Nanobody substitutions against a Helicobacter ferritin-like protein

A tryptophan, large and aromatic, sits in a loop of the target beside a helical surface where glutamates, glutamines and threonines mix with a leucine and a second tryptophan. The target is a ferritin-like domain-containing protein from Helicobacter, and the sequence used may be only one domain of it. The binder is a nanobody of 115 residues. Every structure and binding effect described here is a computational prediction, with nothing measured.

Target sequence: MNLFEWLETILQTSDIPTRFGLFEQGYQDFKHQPLAHTAQWQITPIQEPIYANICKILHPTKISRDKQLKSDQSMARFLHSIAHIEYSAFDLALDASYRFRHLPRTYYEHWLEVANEEKRHFTLLNQHLEALGYTYGDFPVHTHLFDAMKHTPLFADRMAVVHRGLEAGGLDANPFVCQKVLSSLHPLSPKILETLHIILNDEISHVQKGDIWWKYSNDSRSFVEILRQHHYPPPKILNQEARLRCGFSQEELEALQNFHKESIC

Starting nanobody: QVQLQESGGGLVQPGGSLRLSCAASGSISSLKYMGWYRQPPGKQREWVATILSLGTAYYADSVKGRFAISRDNAKNTVYLQMNDLKPEDTAVYYCNALKDSRESWGQGTQVTVSS

Residues are numbered sequentially along each chain, with no antibody numbering scheme. Each step makes one substitution in the best design so far. At the outset that is the starting nanobody, which has no reliably predicted position on the target.

Step 1. The E103L variant, altered in CDR3, is predicted to be a weaker binder of the target than the starting design. Leucine replaces a negatively charged, hydrogen-bonding side chain with a hydrophobic one. Neither version settles into a dependable arrangement with the target, so there are no contacts to explain the loss. The binder keeps Glu103.

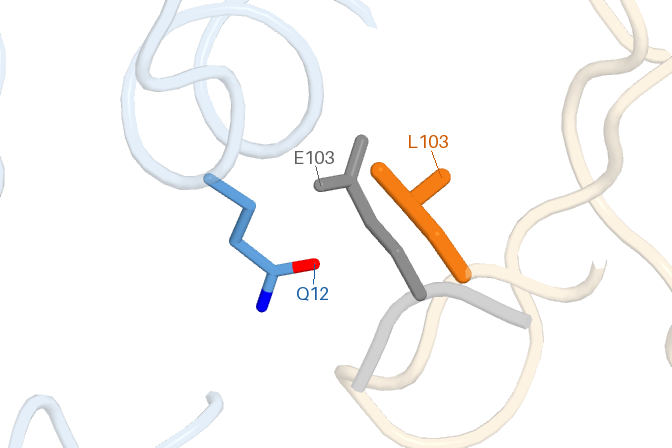
E103L near the target's Gln12, with the old side chain in gray, the new one in orange and target residues in blue. The close-ups each come from a single predicted structure, whose polar contacts are dashed; the discussion ignores those that don't recur across predictions.

Step 2. With T56F in CDR2, the variant is modelled as binding less strongly than the best design so far, still the starting nanobody. A small polar side chain gives way to an aromatic ring, which offers more surface to bury but needs room. The placement is uncertain both before and after, so the cause cannot be traced, and the substitution is dropped.

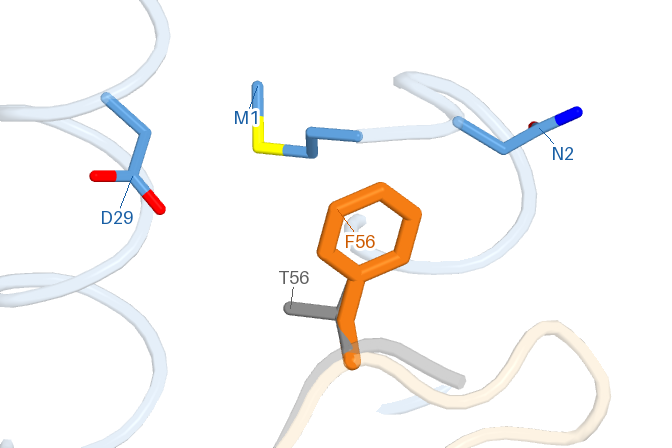
T56F with the target's Met1, Asn2 and Asp29.

Step 3. Following T56I, at the same CDR2 position, the binder is expected to hold the target less tightly. Isoleucine preserves threonine's branching next to the backbone but lacks its hydroxyl. Again no trustworthy complex emerges. Both hydrophobic replacements fare worse, which may mean that a small or polar residue suits this position, though no contact supports the inference. Thr56 stays.

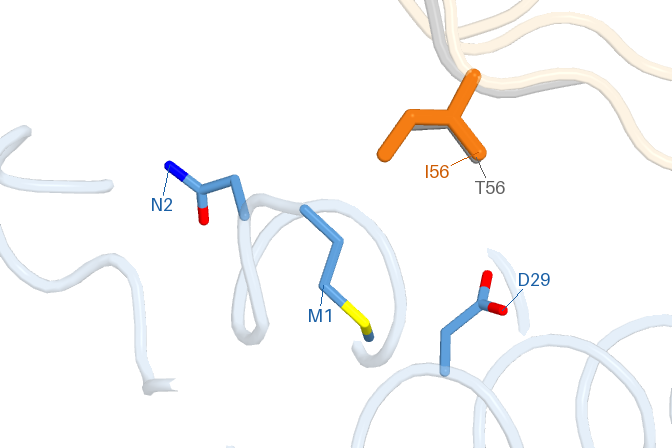
T56I with the target's Met1, Asn2 and Asp29.

Step 4. There is reason to expect that K32L, in CDR1, makes binding to the target stronger. The nanobody now takes up a defined position, with its Leu32 lying against Glu8 and Thr9 on a target helix. Lysine might look the natural partner for a surface bearing glutamates, yet the design with Lys32 has no settled position. Leucine probably suits the spot because it can cover the methyl group of Thr9 and the hydrocarbon stem of Glu8 without burying a charge of its own. K32L is carried forward.

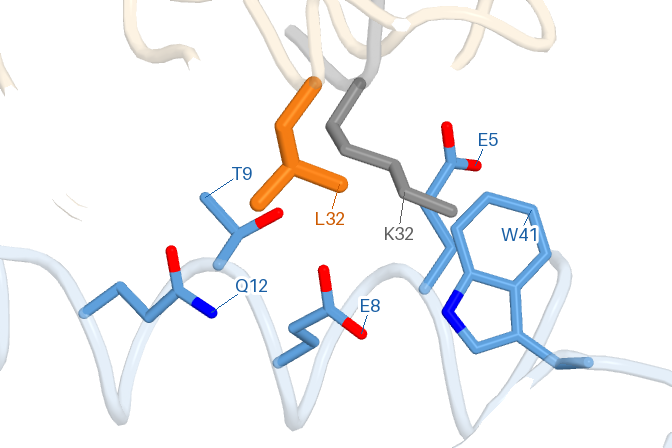
K32L among the target's Glu5, Glu8, Thr9, Gln12 and Trp41.

Step 5. The L31F variant, changed at the neighbouring CDR1 position, is a stronger predicted binder than the best design so far. Neither leucine nor phenylalanine makes lasting contact with the target here, and a hydrogen bond from the backbone of the binder's Ser101 to the target's Gln12 disappears. The contacts therefore do not account for the gain. The larger ring may help to shape CDR1, but that is conjecture. L31F joins K32L.

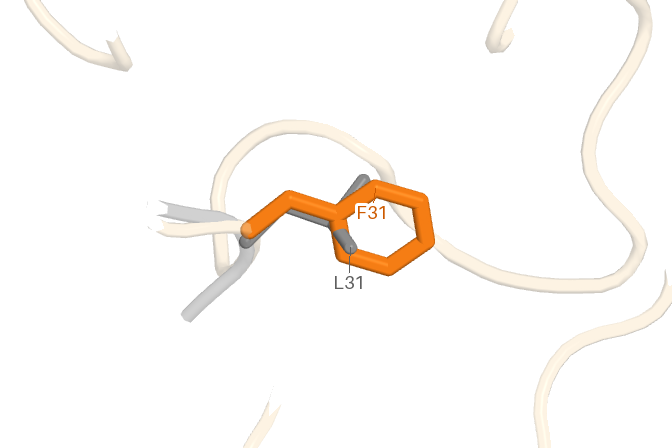
L31F, with no target residue close enough to be drawn.

Step 6. When R102K is made in CDR3, the variant is computed to bind less strongly than the best design so far. The positive charge is preserved, while arginine's broad guanidinium group becomes a compact amine. Neither side chain touches the target consistently, so the interface offers no explanation. Arg102 is retained.

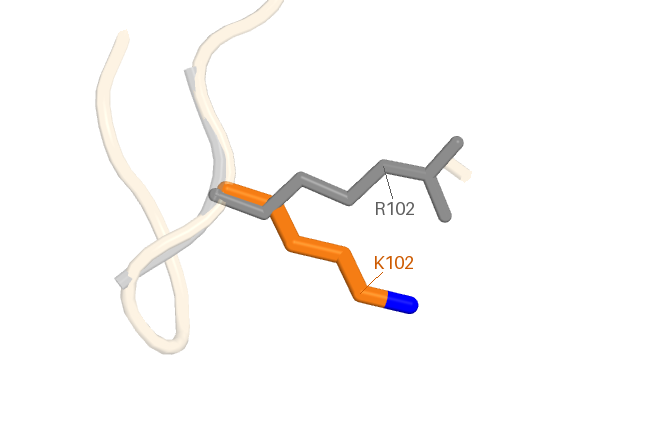
R102K, with no target residue near enough to appear.

Step 7. Following L54V in CDR2, the binder is predicted to bind the target far less tightly. Its Leu54 rests against the target's Asn2, Glu5 and Trp41, and its backbone forms a hydrogen bond to Glu5. With valine, the whole complex loses its defined arrangement. Valine is shorter and branches closer to the backbone, so it plausibly cannot span the gap to Trp41, whose indole ring is a good partner for a hydrophobic side chain. Leu54 stays.

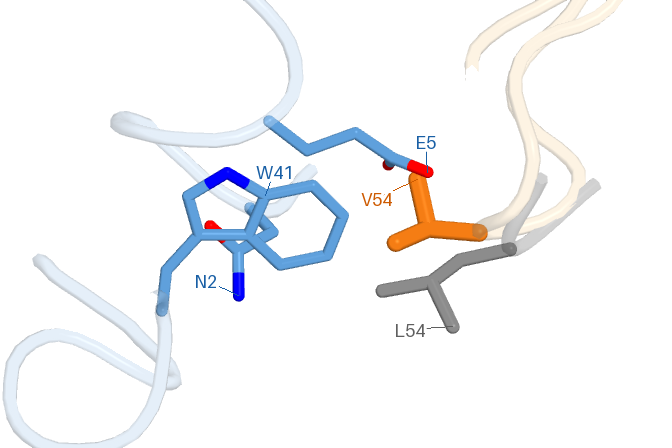
L54V laid onto the earlier design's pose, with the target's Asn2, Glu5 and Trp41.

Step 8. L54K, at the same position, is expected to make binding to the target much weaker. The contacts of the binder's Leu54 with Asn2, Glu5 and Trp41 are again at stake, and again the variant cannot be placed reliably. Lysine has length, but it is flexible and ends in a charge, and the nearby acidic Glu5 does not rescue it. The inference is that this particular design leans heavily on the leucine's fit. The substitution is set aside.

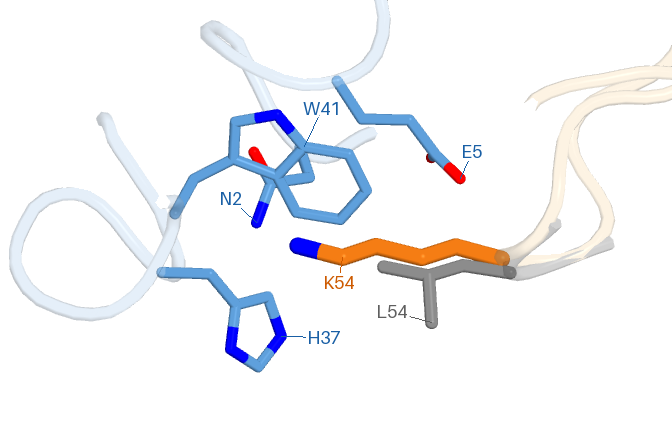
L54K laid onto the earlier design's pose, with the target's Asn2, Glu5, His37 and Trp41.

Step 9. The T50H variant, altered in CDR2, is a far weaker binder in the prediction than the best design so far. The binder's Thr50 sits against Leu22 on a target helix, whereas the histidine variant finds no dependable position. A bulkier, polar ring may be hard to accommodate next to that hydrophobic side chain. Thr50 is kept.

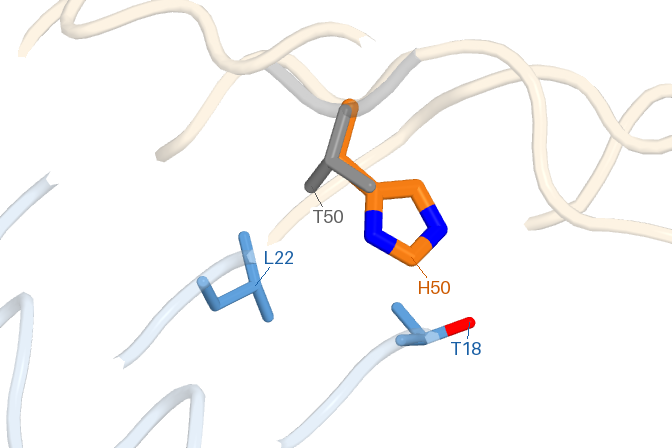
T50H laid onto the earlier design's pose, with the target's Thr18 and Leu22.

Step 10. With T50S, the variant is modelled as binding much less strongly than the best design so far. Serine keeps the hydroxyl and removes only a methyl group, yet the defined complex, with its contact to the target's Leu22, is lost here too. Since both a larger and a smaller residue fare badly, the position seems to need threonine's size and shape, with the methyl probably supplying the nonpolar contact. Thr50 remains.

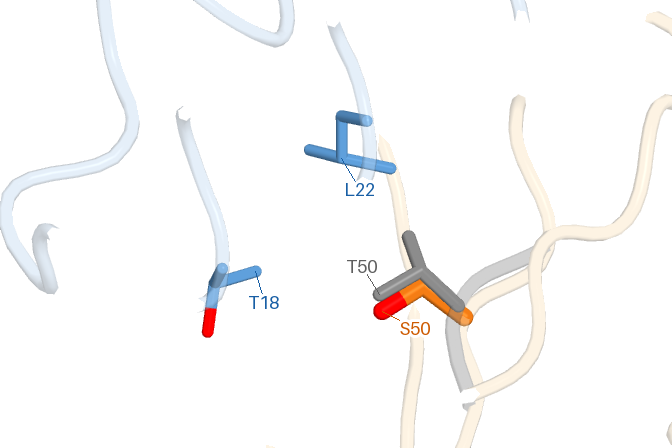
T50S laid onto the earlier design's pose, with the target's Thr18 and Leu22.

Step 11. After S101G in CDR3, the binder is expected to bind the target less tightly. The binder's Ser101 forms a hydrogen bond with the target's Gln12, which glycine only grazes. Removing the hydroxyl takes away a partner for the glutamine's amide, and glycine may also loosen the loop. Either could explain the decline, and Ser101 stays.

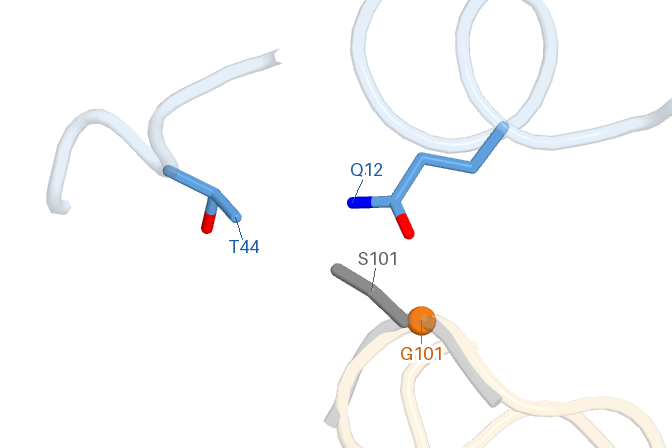
S101G with the target's Gln12 and Thr44.

Step 12. There is reason to expect that Y33A, in CDR1, makes binding to the target much stronger. The binder's Tyr33 lies against the target's Thr9, and alanine scarcely reaches it. In exchange, the binder's Leu98 now meets Thr9, and its Glu103 gains a hydrogen bond to Ser14 in a target loop. The likely reading is that the tyrosine ring holds CDR3 away from the surface, and trimming it lets that loop settle. A residue can touch the target and still obstruct a better fit. Y33A is carried forward with K32L and L31F.

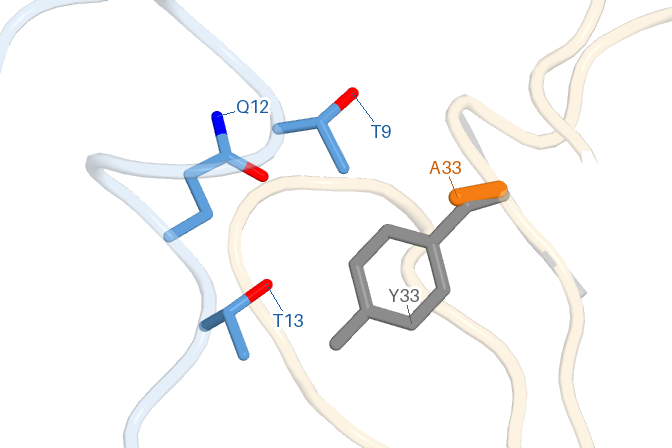
Y33A with the target's Thr9, Gln12 and Thr13.

Step 13. The L32M variant, set against the best design so far, is predicted to be a weaker binder. Methionine keeps this CDR1 position's contacts with the target's Glu8 and Thr9 and extends to Trp41, while the binder's Ser101 comes to rest against Gln12. However, the binder's framework residue Tyr37 no longer lies against Asp15 and Thr18, and Glu103 loses its hydrogen bond to Ser14. The longer side chain may tilt the nanobody, gaining at one edge of the interface and giving up more at the other. Leu32 is retained.

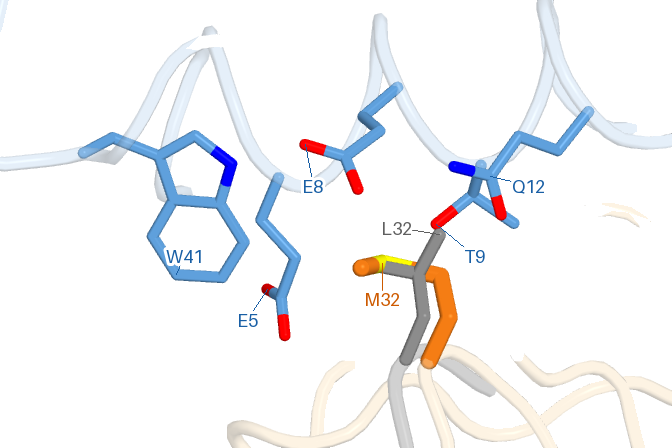
L32M among the target's Glu5, Glu8, Thr9, Gln12 and Trp41.

Step 14. With L54I in CDR2, the variant is computed to bind less strongly than the best design so far. Isoleucine preserves the backbone hydrogen bond to the target's Glu5 and still lies against that residue, but loses leucine's contacts with Asn2 and Trp41. The two side chains have the same atoms, so shape is the probable cause: like valine, isoleucine branches next to the backbone. Leu54 stays.

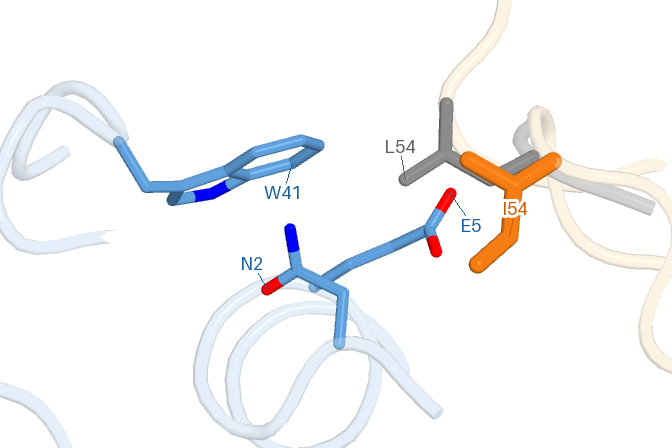
L54I with the target's Asn2, Glu5 and Trp41.

Step 15. Following L54K, now made in a design containing Ala33, the binder is predicted to bind about as tightly as the best design so far. Lys54 keeps the backbone hydrogen bond and the contact with the target's Glu5, but gives up Asn2 and Trp41. Elsewhere, the binder's Leu32 gains contact with Gln12, and its Glu103 nestles against Thr13 and Ser14, which may compensate. Only Y33A separates this variant from that of step 8, so the better-seated design appears to depend less on Leu54. With no gain, leucine is kept.

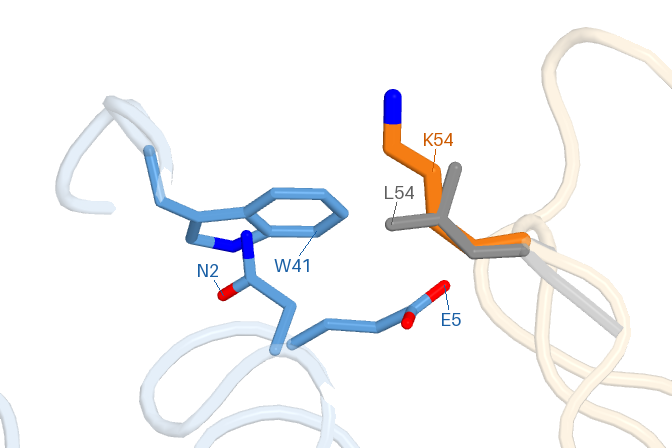
L54K with the target's Asn2, Glu5 and Trp41.

Step 16. Y58W, in CDR2, is expected to make binding to the target much weaker. The binder's Tyr58 fits against the target's Trp6, Leu22 and Gln25. Tryptophan keeps these contacts, adds Met1 and Gly26, and forms a hydrogen bond to Asp29. Farther away, the binder's Ser101 gains contact with Gln12 and its Tyr37 loses Asp15. The added contacts do not explain so large a drop. The bigger ring may shift the nanobody unfavorably, as the loss at Tyr37 suggests, and Tyr58 remains.

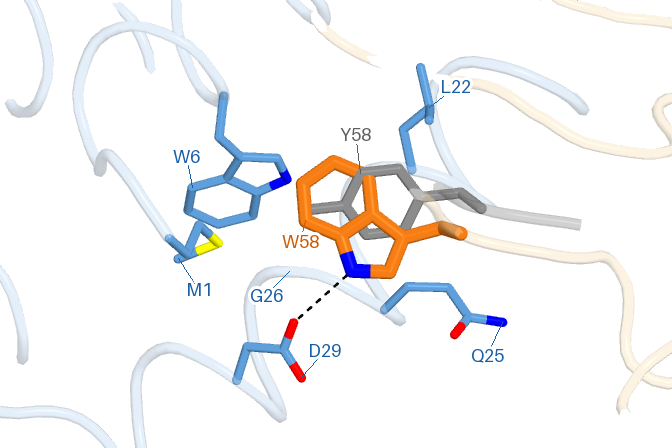
Y58W among the target's Met1, Trp6, Leu22, Gln25, Gly26 and Asp29.

The best design overall is the one from step 12, carrying L31F, K32L and Y33A. It is predicted to bind far better than the starting nanobody, and its interface is modelled with confidence.

Final nanobody: QVQLQESGGGLVQPGGSLRLSCAASGSISSFLAMGWYRQPPGKQREWVATILSLGTAYYADSVKGRFAISRDNAKNTVYLQMNDLKPEDTAVYYCNALKDSRESWGQGTQVTVSS

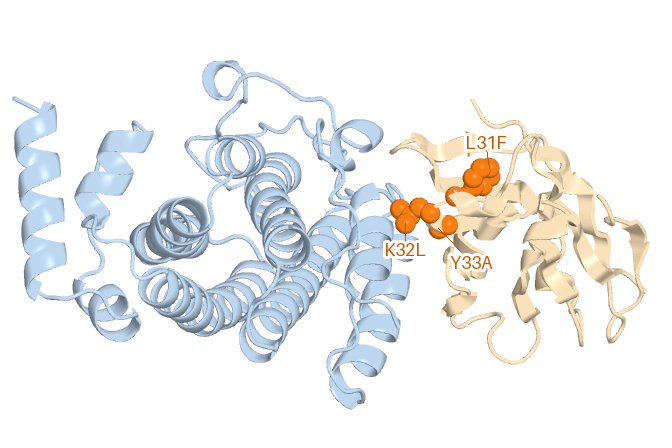
The whole final complex, with the target in pale blue, the binder in pale orange and the side chains that differ from the start as orange spheres.

The predictions favor a binder that covers the target's helical stretches from Glu5 to Gln12 and from Thr18 to Gln25 with closely fitted, largely nonpolar side chains. On the first, they favor leucine at binder position 32, against Glu8 and Thr9, and a small residue at 33, apparently leaving room for Leu98 to reach Thr9 and Gln12. Leucine at 54 bridges Asn2, Glu5 and Trp41. On the second stretch, they favor threonine at 50 against Leu22 and tyrosine at 58 against Trp6, Leu22 and Gln25.

Several binder residues support this arrangement without having been varied. Leu52 lies against Glu5, Trp6 and Thr9, the framework's Trp47 covers Thr18, Gly21 and Leu22, and Tyr37 meets Asp15 and hydrogen-bonds to Thr18. Further hydrogen bonds run from Ser53 and the Leu54 backbone to Glu5, from the Tyr59 backbone to Gln25, and from Glu103 to Ser14. Serine is preferred to glycine at 101, while Phe31, Thr56 and Arg102 are preferred for reasons the contacts do not reveal.

The predictions argue against lysine or methionine at 32, tyrosine at 33, histidine or serine at 50, valine or isoleucine at 54, tryptophan at 58, and the hydrophobic replacements tried at 56 and 103. Lysine at 54 is tolerated only with Ala33 in place. Above all, they favor side chains that let the whole binding face settle over larger ones that merely touch more of the target.